Client: The target is a nuclear transport factor 2 family protein from Halobacteria: MSPEATVRAYYRAIDDGEYDDLAALLAPGFVHDRPDRTLSGRASFVRFMREERPRTDTEHAVDAVYRRSRDDADGAGEDASDGDASDADASDADAAEVAVRGRLLDAADGTALFGFVDVFRVGESAGTDGRTGVVRLTTYTD
The starting nanobody, numbered sequentially along its chain, is: DVQLQESGGGLVQAGGSLRLSCAASGSLVYMAQVGWWRQAPGKEREFVARINALGWKTLADSVKGRFTISIDSAENTLALQMNRLKPEDTAVYYCFAKKANEYWGQGTQVTVSS

Here is the predicted structure of the unmutated complex.
């Protein structure tokens, strides 16, 4: 699954309340940096999303998706920095970066509640199970 | 239409505390944002604190570490706990809520004496 597909699956899992699917998209050490606090650890984050959100009747509108350029003119020399980071924190440093510009909507009436930019760091940790794990999400809001 | 009514203002000595409350006729939890602004004499209204639709809190730099914002969903009230008050915190404090429309309270006076 591409990093972009992983990011879109992330929003669908939250919007549909599919928390097992959400957990499957995240690396065990996943970190969510948000403006008011940091949520650390996949289990803690998923529990928060399942049980502690003040409301769950929202939907994410994805208005644009941006990828860090992986120019294939560099392809003869590829971005070698991804290969140098062999531990979990280094994987976060070399993870694919996907940015999303979007809006959180009221699910009942479509009112935009706030705009956001989400920056995802998507690692290649899953290997043969076919899963790309999100290692970090940083959220900026208007 | 949502109506907002502030209470809890008054006179306090520097270093003291006050708790402002804002009662709302409509559900605060379902607003896009709710918060507090203030206006000192001769100045423009300035941002103090807000909570967005997901409960994410933002405070102005000048009040971080001293003020706390919260919603009591059972009572449908927005609160501002103000600690270690300074004379420069003297202002009329306004409750604010927004979804499709913006709603403002009438304001409550906070006066901090030295």
């Amino acid at each position: 699954m591409s990093p972009e597909a992983t990011v879109r699956a992330y929003y669908r899992a939250i919007d549909d309340g599919e928390y097992d699917d959400l957990a499957a998209l995240l690396a065990p050490g996943f970190v969510h940096d948000r403006p008011d606090r940091t949520l650390s650890g996949r289990a803690s984050f998923v529990r928060f999303m399942r049980e502690e959100r003040p409301r769950t009747d929202t939907e994410h509108a994805v208005d644009a998706v941006y990828r860090r350029s992986r120019d294939d003119a560099d392809g003869a020399g590829e971005d070698a920095s991804d290969g140098d980071a062999s531990d979990a924190d280094a994987s976060d440093a070399d993870a694919a970066e996907v940015a999303v510009r979007g809006r959180l909507l009221d699910a009942a009436d479509g009112t935009a509640l706030f705009g956001f930019v989400d920056v995802f760091r998507v690692g290649e940790s899953a290997g043969t199970d076919g899963r790309t794990g999100v290692v970090r999400l940083t959220t900026y809001t208007d | 239409d949502v109506q907002l009514q502030e209470s809890g203002g008054g006179l306090v000595q520097a270093g003291g505390s006050l708790r402002l409350s804002c009662a709302a006729s409509g559900s605060l939890v379902y607003m896009a944002q709710v918060g507090w602004w203030r206006q000192a004499p001769g100045k423009e209204r300035e941002f103090v604190a807000r909570i967005n639709a997901l409960g994410w809190k933002t405070l102005a730099d000048s009040v971080k570490g001293r003020f706390t914002i919260s919603i009591d969903s059972a009572e449908n009230t927005l609160a501002l706990q103000m600690n270690r008050l300074k004379p420069e915190d003297t202002a009329v404090y306004y409750c604010f809520a927004k979804k499709a429309n913006e709603y403002w309270g009438q304001g409550t006076q906070v006066t901090v004496s030295s």

Consultant: Every structure and binding effect here is computed, and would take experiments to confirm.

Client: Is the nanobody's A53S variant a stronger or weaker binder than the start?

Consultant: Weaker, by prediction. Alanine and serine at this CDR2 position both touch target L113, whose greasy side chain probably suits a hydroxyl poorly. The start remains the parent.

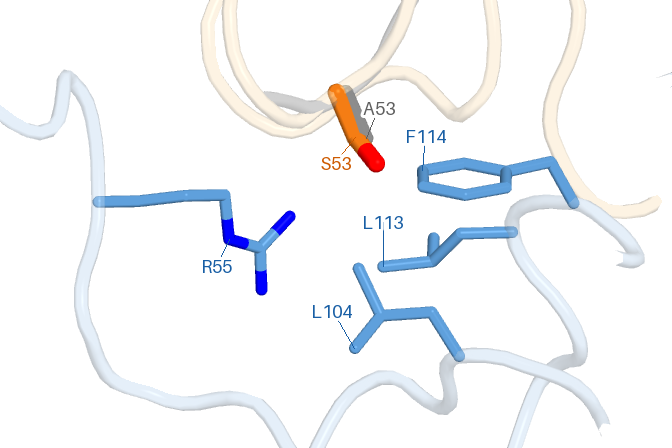
A53S near target L113 and F114, with the old side chain gray, the new orange and target residues blue. Dashes in these pictures mark polar contacts in a single prediction; the discussion ignores those that don't recur across predictions.

Client: Will A32I/K99Y let the binder engage the target more strongly?

Consultant: No, much less strongly, with no reliable pose predicted. In the parent, binder A32 in CDR1 touches target L113, while binder K99 in CDR3 forms salt bridges with target D106 and D109. Tyrosine lacks the charge for those.

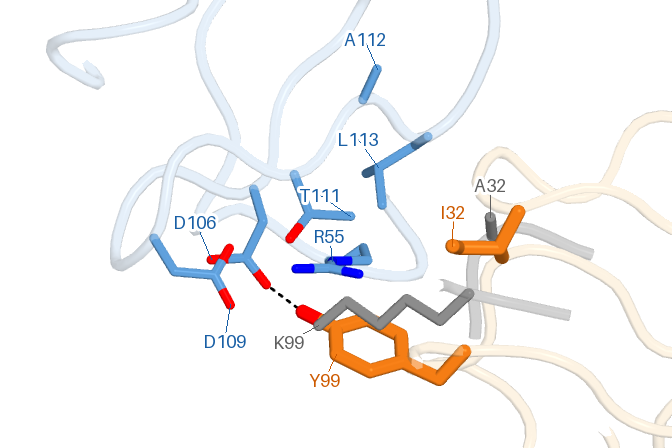
A32I/K99Y near target D106, D109 and L113.

Client: Summarise the binding consequence of A32I alone.

Consultant: Reduced predicted binding. Isoleucine still meets target L113, but binder Y30, W56 and K99 lose packing against target R55, D36 and D106, respectively, perhaps displaced by its bulk. The steeper fall with A32I/K99Y suggests K99Y adds its own cost.

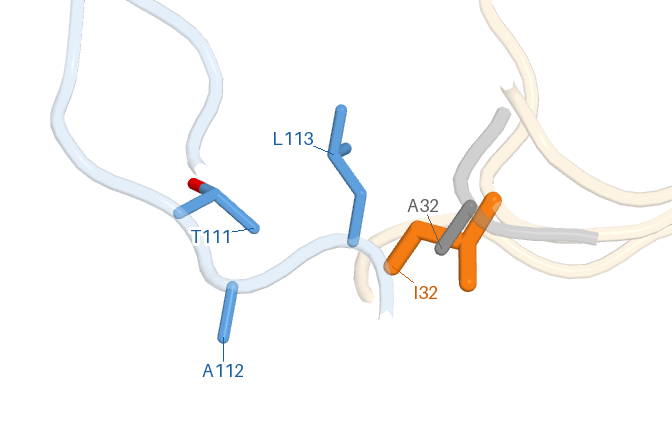
A32I beside target T111, A112 and L113.

Client: Is N52W/K99L stronger or weaker than the parent?

Consultant: Far weaker in the prediction, which cannot place it confidently. Tryptophan may crowd target F114, where binder N52 rests, and leucine cannot form salt bridges with target D106 and D109. Either substitution could be responsible.

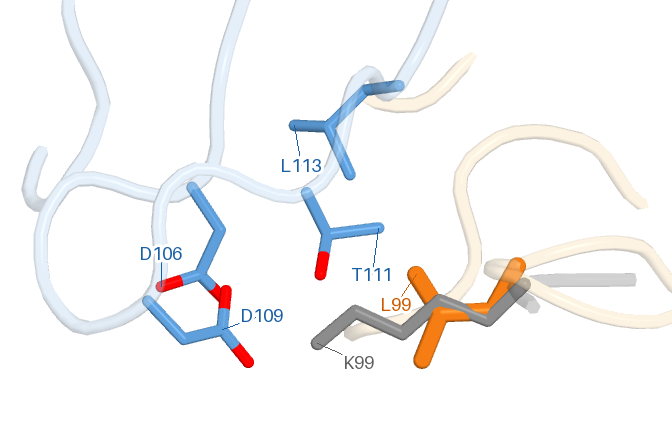
K99L near target D106, D109 and T111.

Client: Will W56N strengthen engagement?

Consultant: No, predicted binding drops sharply, leaving no dependable pose. Binder W56 in CDR2 lies against target R34, P35, D36, T139 and T141. Small, polar asparagine probably cannot replace that packing.

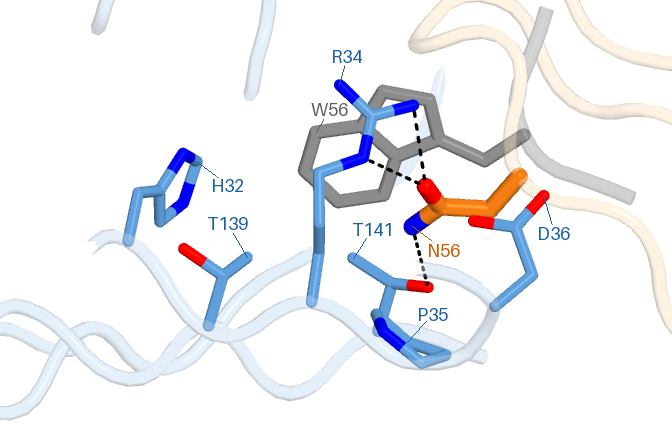
W56N near target R34, P35 and T141.

Client: What does Y30W/R50D do to binding?

Consultant: It greatly reduces predicted binding, and the placement is uncertain. Binder Y30 in CDR1 leans on target R55, and binder R50 in CDR2 hydrogen-bonds to the backbone of target D142. Aspartate may be repelled by that acidic residue, though the larger ring could also contribute.

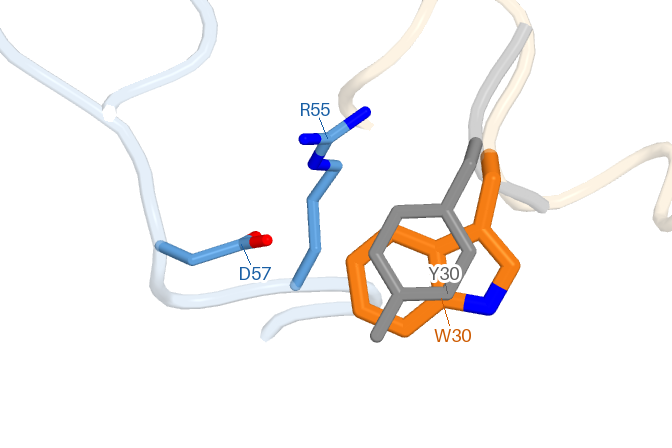
Y30W beside target R55 and D57.

Client: Which describes Y30R/K99R better, stronger or weaker?

Consultant: Neither; predicted binding is about equivalent, so the parent stays. Binder R99 keeps the salt bridges to target D106 and D109, and binder R30 adds bridges to target D57 and D106. Both arginines approach the target's positive R55, which may cancel the gain.

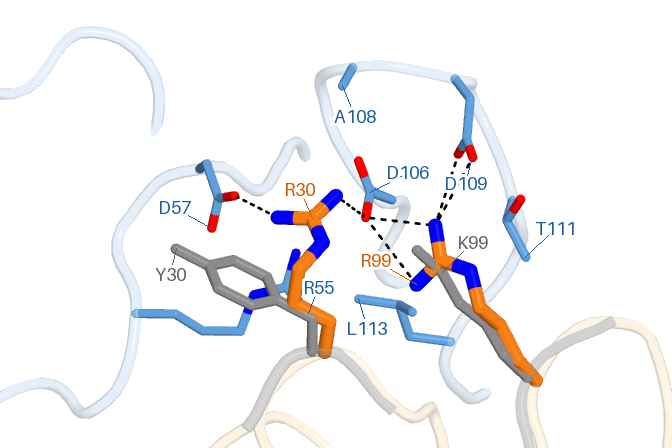
Y30R/K99R among target R55, D57, D106 and D109.

Client: Will L54Q let the binder engage more strongly?

Consultant: Yes, it is predicted to, and it becomes the parent. Glutamine at this CDR2 position preserves leucine's packing against target L104 and F114 and adds a hydrogen bond to the backbone of target R55, the likely source of the gain.

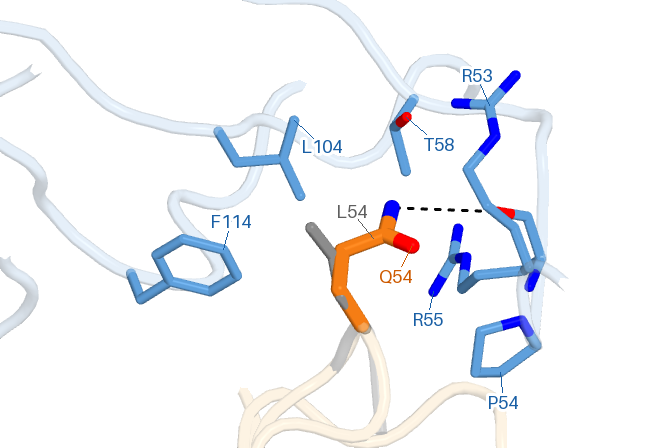
L54Q near target R55, L104 and F114.

Client: Summarise the effect of Y30N/W56K.

Consultant: Greatly reduced predicted binding, without a trustworthy pose. The variant removes the aromatic rings lying against target R55 and the target's R34/P35 patch. The lysine may also be repelled by that R34.

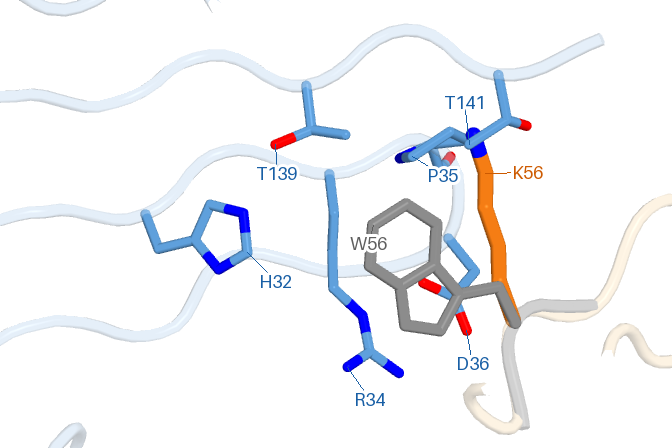
W56K, overlaid on the parent's pose, near target R34 and P35.

Client: Is R50K/W56I a stronger binder or a weaker one?

Consultant: A stronger one, as computed, and it becomes the parent. Lysine keeps the hydrogen bond to target D142's backbone. Isoleucine holds target R34 and P35 but gives up T139 and T141. Binder K57 gains contact with target D36, while binder Q54 loses its hydrogen bond. This mixed exchange doesn't clearly explain the gain.

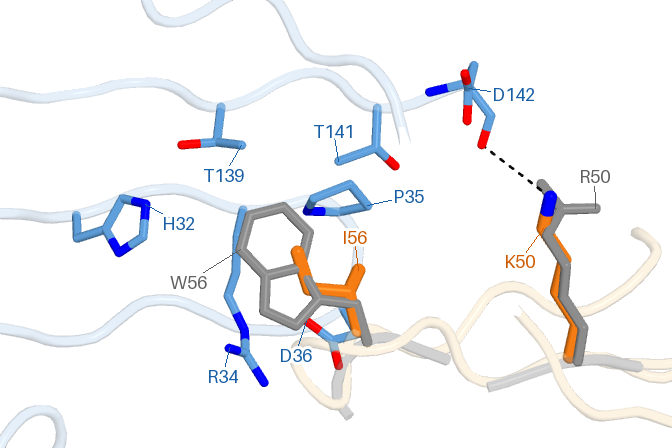
R50K/W56I near target R34, P35 and D142.

Client: Will Y30S/Q54L tighten binding?

Consultant: No, modelled binding is much weaker. Binder Y30 packs against target R55 and D57 and hydrogen-bonds to the latter; serine offers only a backbone hydrogen bond to target R55. Binder V29 also loses target P54. Leucine touches target L104 as well as F114, but reverses an earlier favorable substitution.

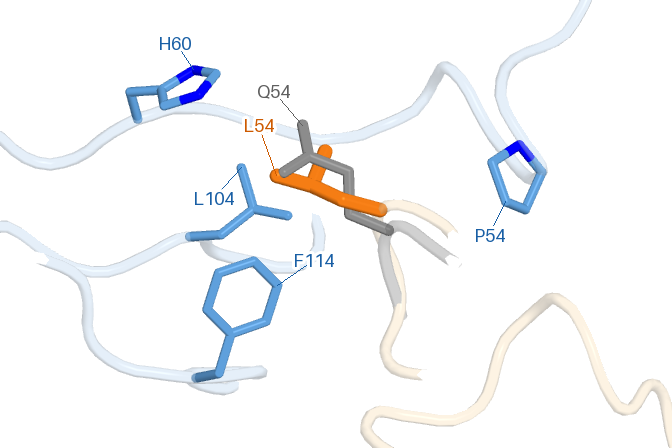
Q54L near target L104 and F114.

Client: What is the consequence of Y30G/I56W?

Consultant: A large predicted loss. Tryptophan regains target T139 and T141, and binder Q54 recovers its hydrogen bond, but binder K57 loses target D36. Glycine has no side chain to lay against target R55 and D57, leaving just a backbone hydrogen bond to the arginine. Neither substitution's share is isolated.

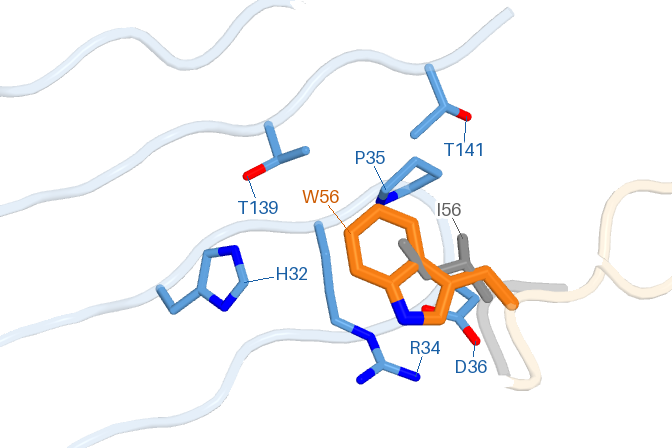
I56W near target R34, P35, T139 and T141.

Client: Is Q33E/G55Y stronger or weaker than the parent?

Consultant: Stronger by prediction, so both substitutions carry forward. Binder G55 in CDR2 only grazes the target, whereas tyrosine settles against target P54, and binder Q54 regains its bond to target R55's backbone. Binder Q33 in CDR1 brushes target D142, while glutamate makes no lasting contact. Ring-against-proline packing plausibly helps, but is not tested alone.

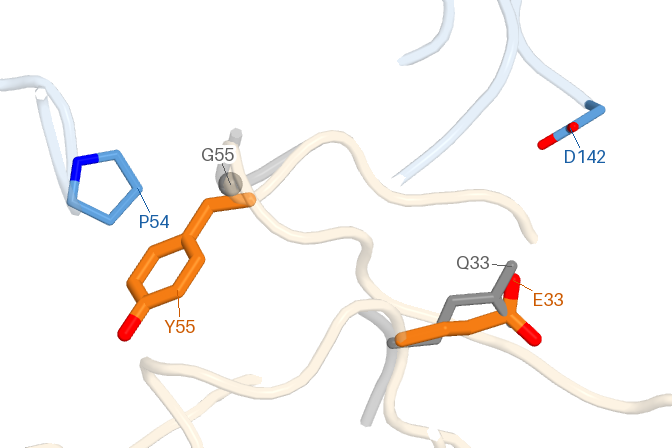
Q33E/G55Y with target P54 and D142.

Client: Will Y55K/I56V make the binder hold more strongly?

Consultant: No, far less strongly in the model, which finds no convincing arrangement. Lysine removes the ring facing target P54, and valine shortens the side chain facing target R34 and P35, so packing may suffer at both sites.

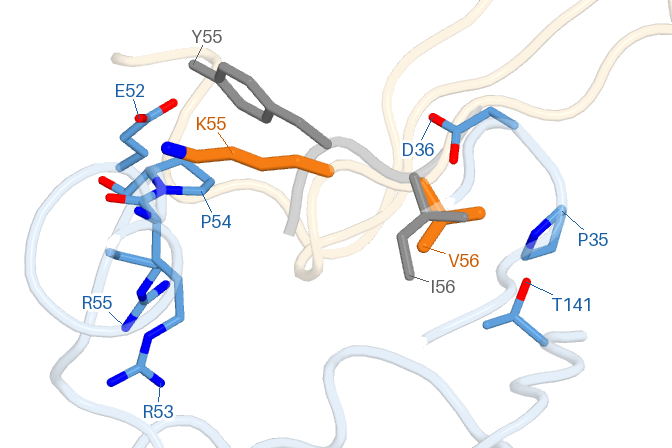
Y55K/I56V, overlaid on the parent's pose, near target P35 and P54.

Client: Summarise the consequence of Y30F/Y55R.

Consultant: Sharply reduced predicted binding, with the pose unresolved. Phenylalanine retains the ring that meets target R55 but lacks the hydroxyl. Arginine replaces the ring on target P54, bringing positive charge toward a target loop containing R53 and R55. Either could matter.

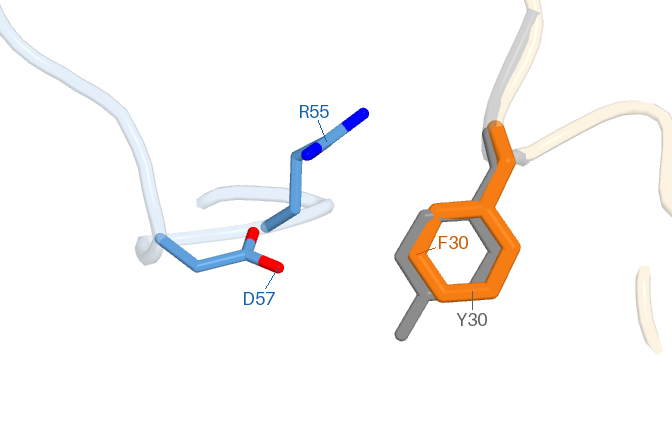
Y30F, overlaid on the parent's pose, beside target R55 and D57.

Client: Which fits A53V/Y55R, stronger or weaker?

Consultant: Much weaker, as predicted. Valine keeps alanine's contacts with target L113 and F114 and adds target R55. Arginine still touches target P54 and makes a backbone hydrogen bond to target R34. Binder E33 now approaches the similarly negative target D142, which may hurt, but the contacts explain the loss poorly.

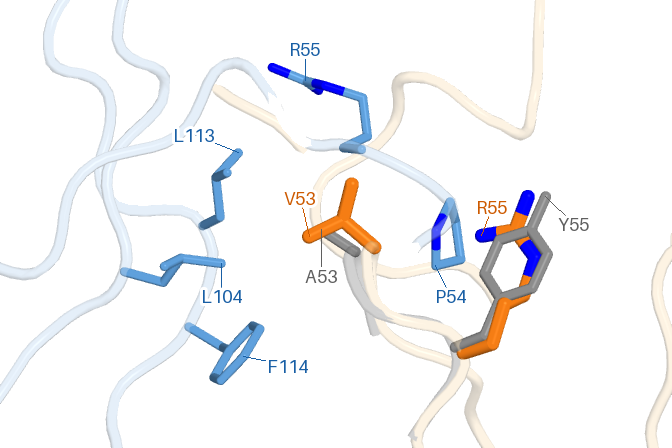
A53V/Y55R near target P54, R55, L113 and F114.

Client: Which design is best overall?

Consultant: The one carrying Q33E/R50K/L54Q/G55Y/W56I: DVQLQESGGGLVQAGGSLRLSCAASGSLVYMAEVGWWRQAPGKEREFVAKINAQYIKTLADSVKGRFTISIDSAENTLALQMNRLKPEDTAVYYCFAKKANEYWGQGTQVTVSS
It is predicted to bind far better than the start, with moderate confidence in its interface.

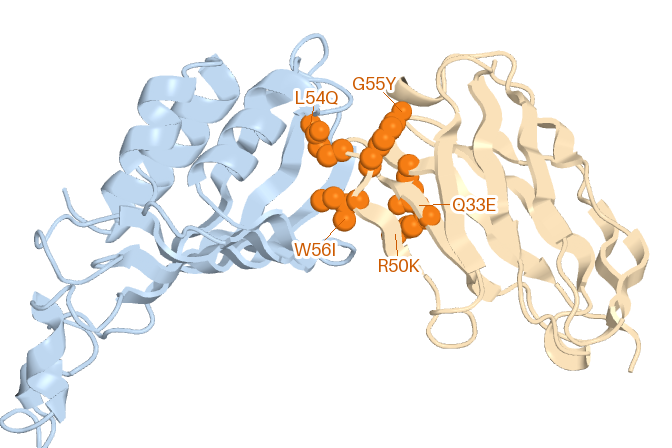
The final complex, with the target pale blue, the binder pale orange and side chains that differ from the start as orange spheres.

Client: What does this target want from a binder?

Consultant: The predictions favor an interface carried mainly by CDR2. Around the target's hydrophobic L113 and F114, they favor compact binder residues: A32, N52 and A53. Binder Q54 combines packing there with a hydrogen bond to the target backbone. Tyrosines at binder 30 and 55 cover target R55 and P54, and a substantial hydrophobic side chain at binder 56, here isoleucine, meets target R34 and P35, with binder K57 alongside on target D36. Positive residues suit binder 50, by target D142, and binder 99, by target D106 and D109.

The predictions disfavor isoleucine at binder 32, serine at 53 and asparagine at 56. Removing the positive charge at binder 50 or 99, shrinking 30, or making 55 or 56 positive also looks costly, though that evidence comes only from paired substitutions.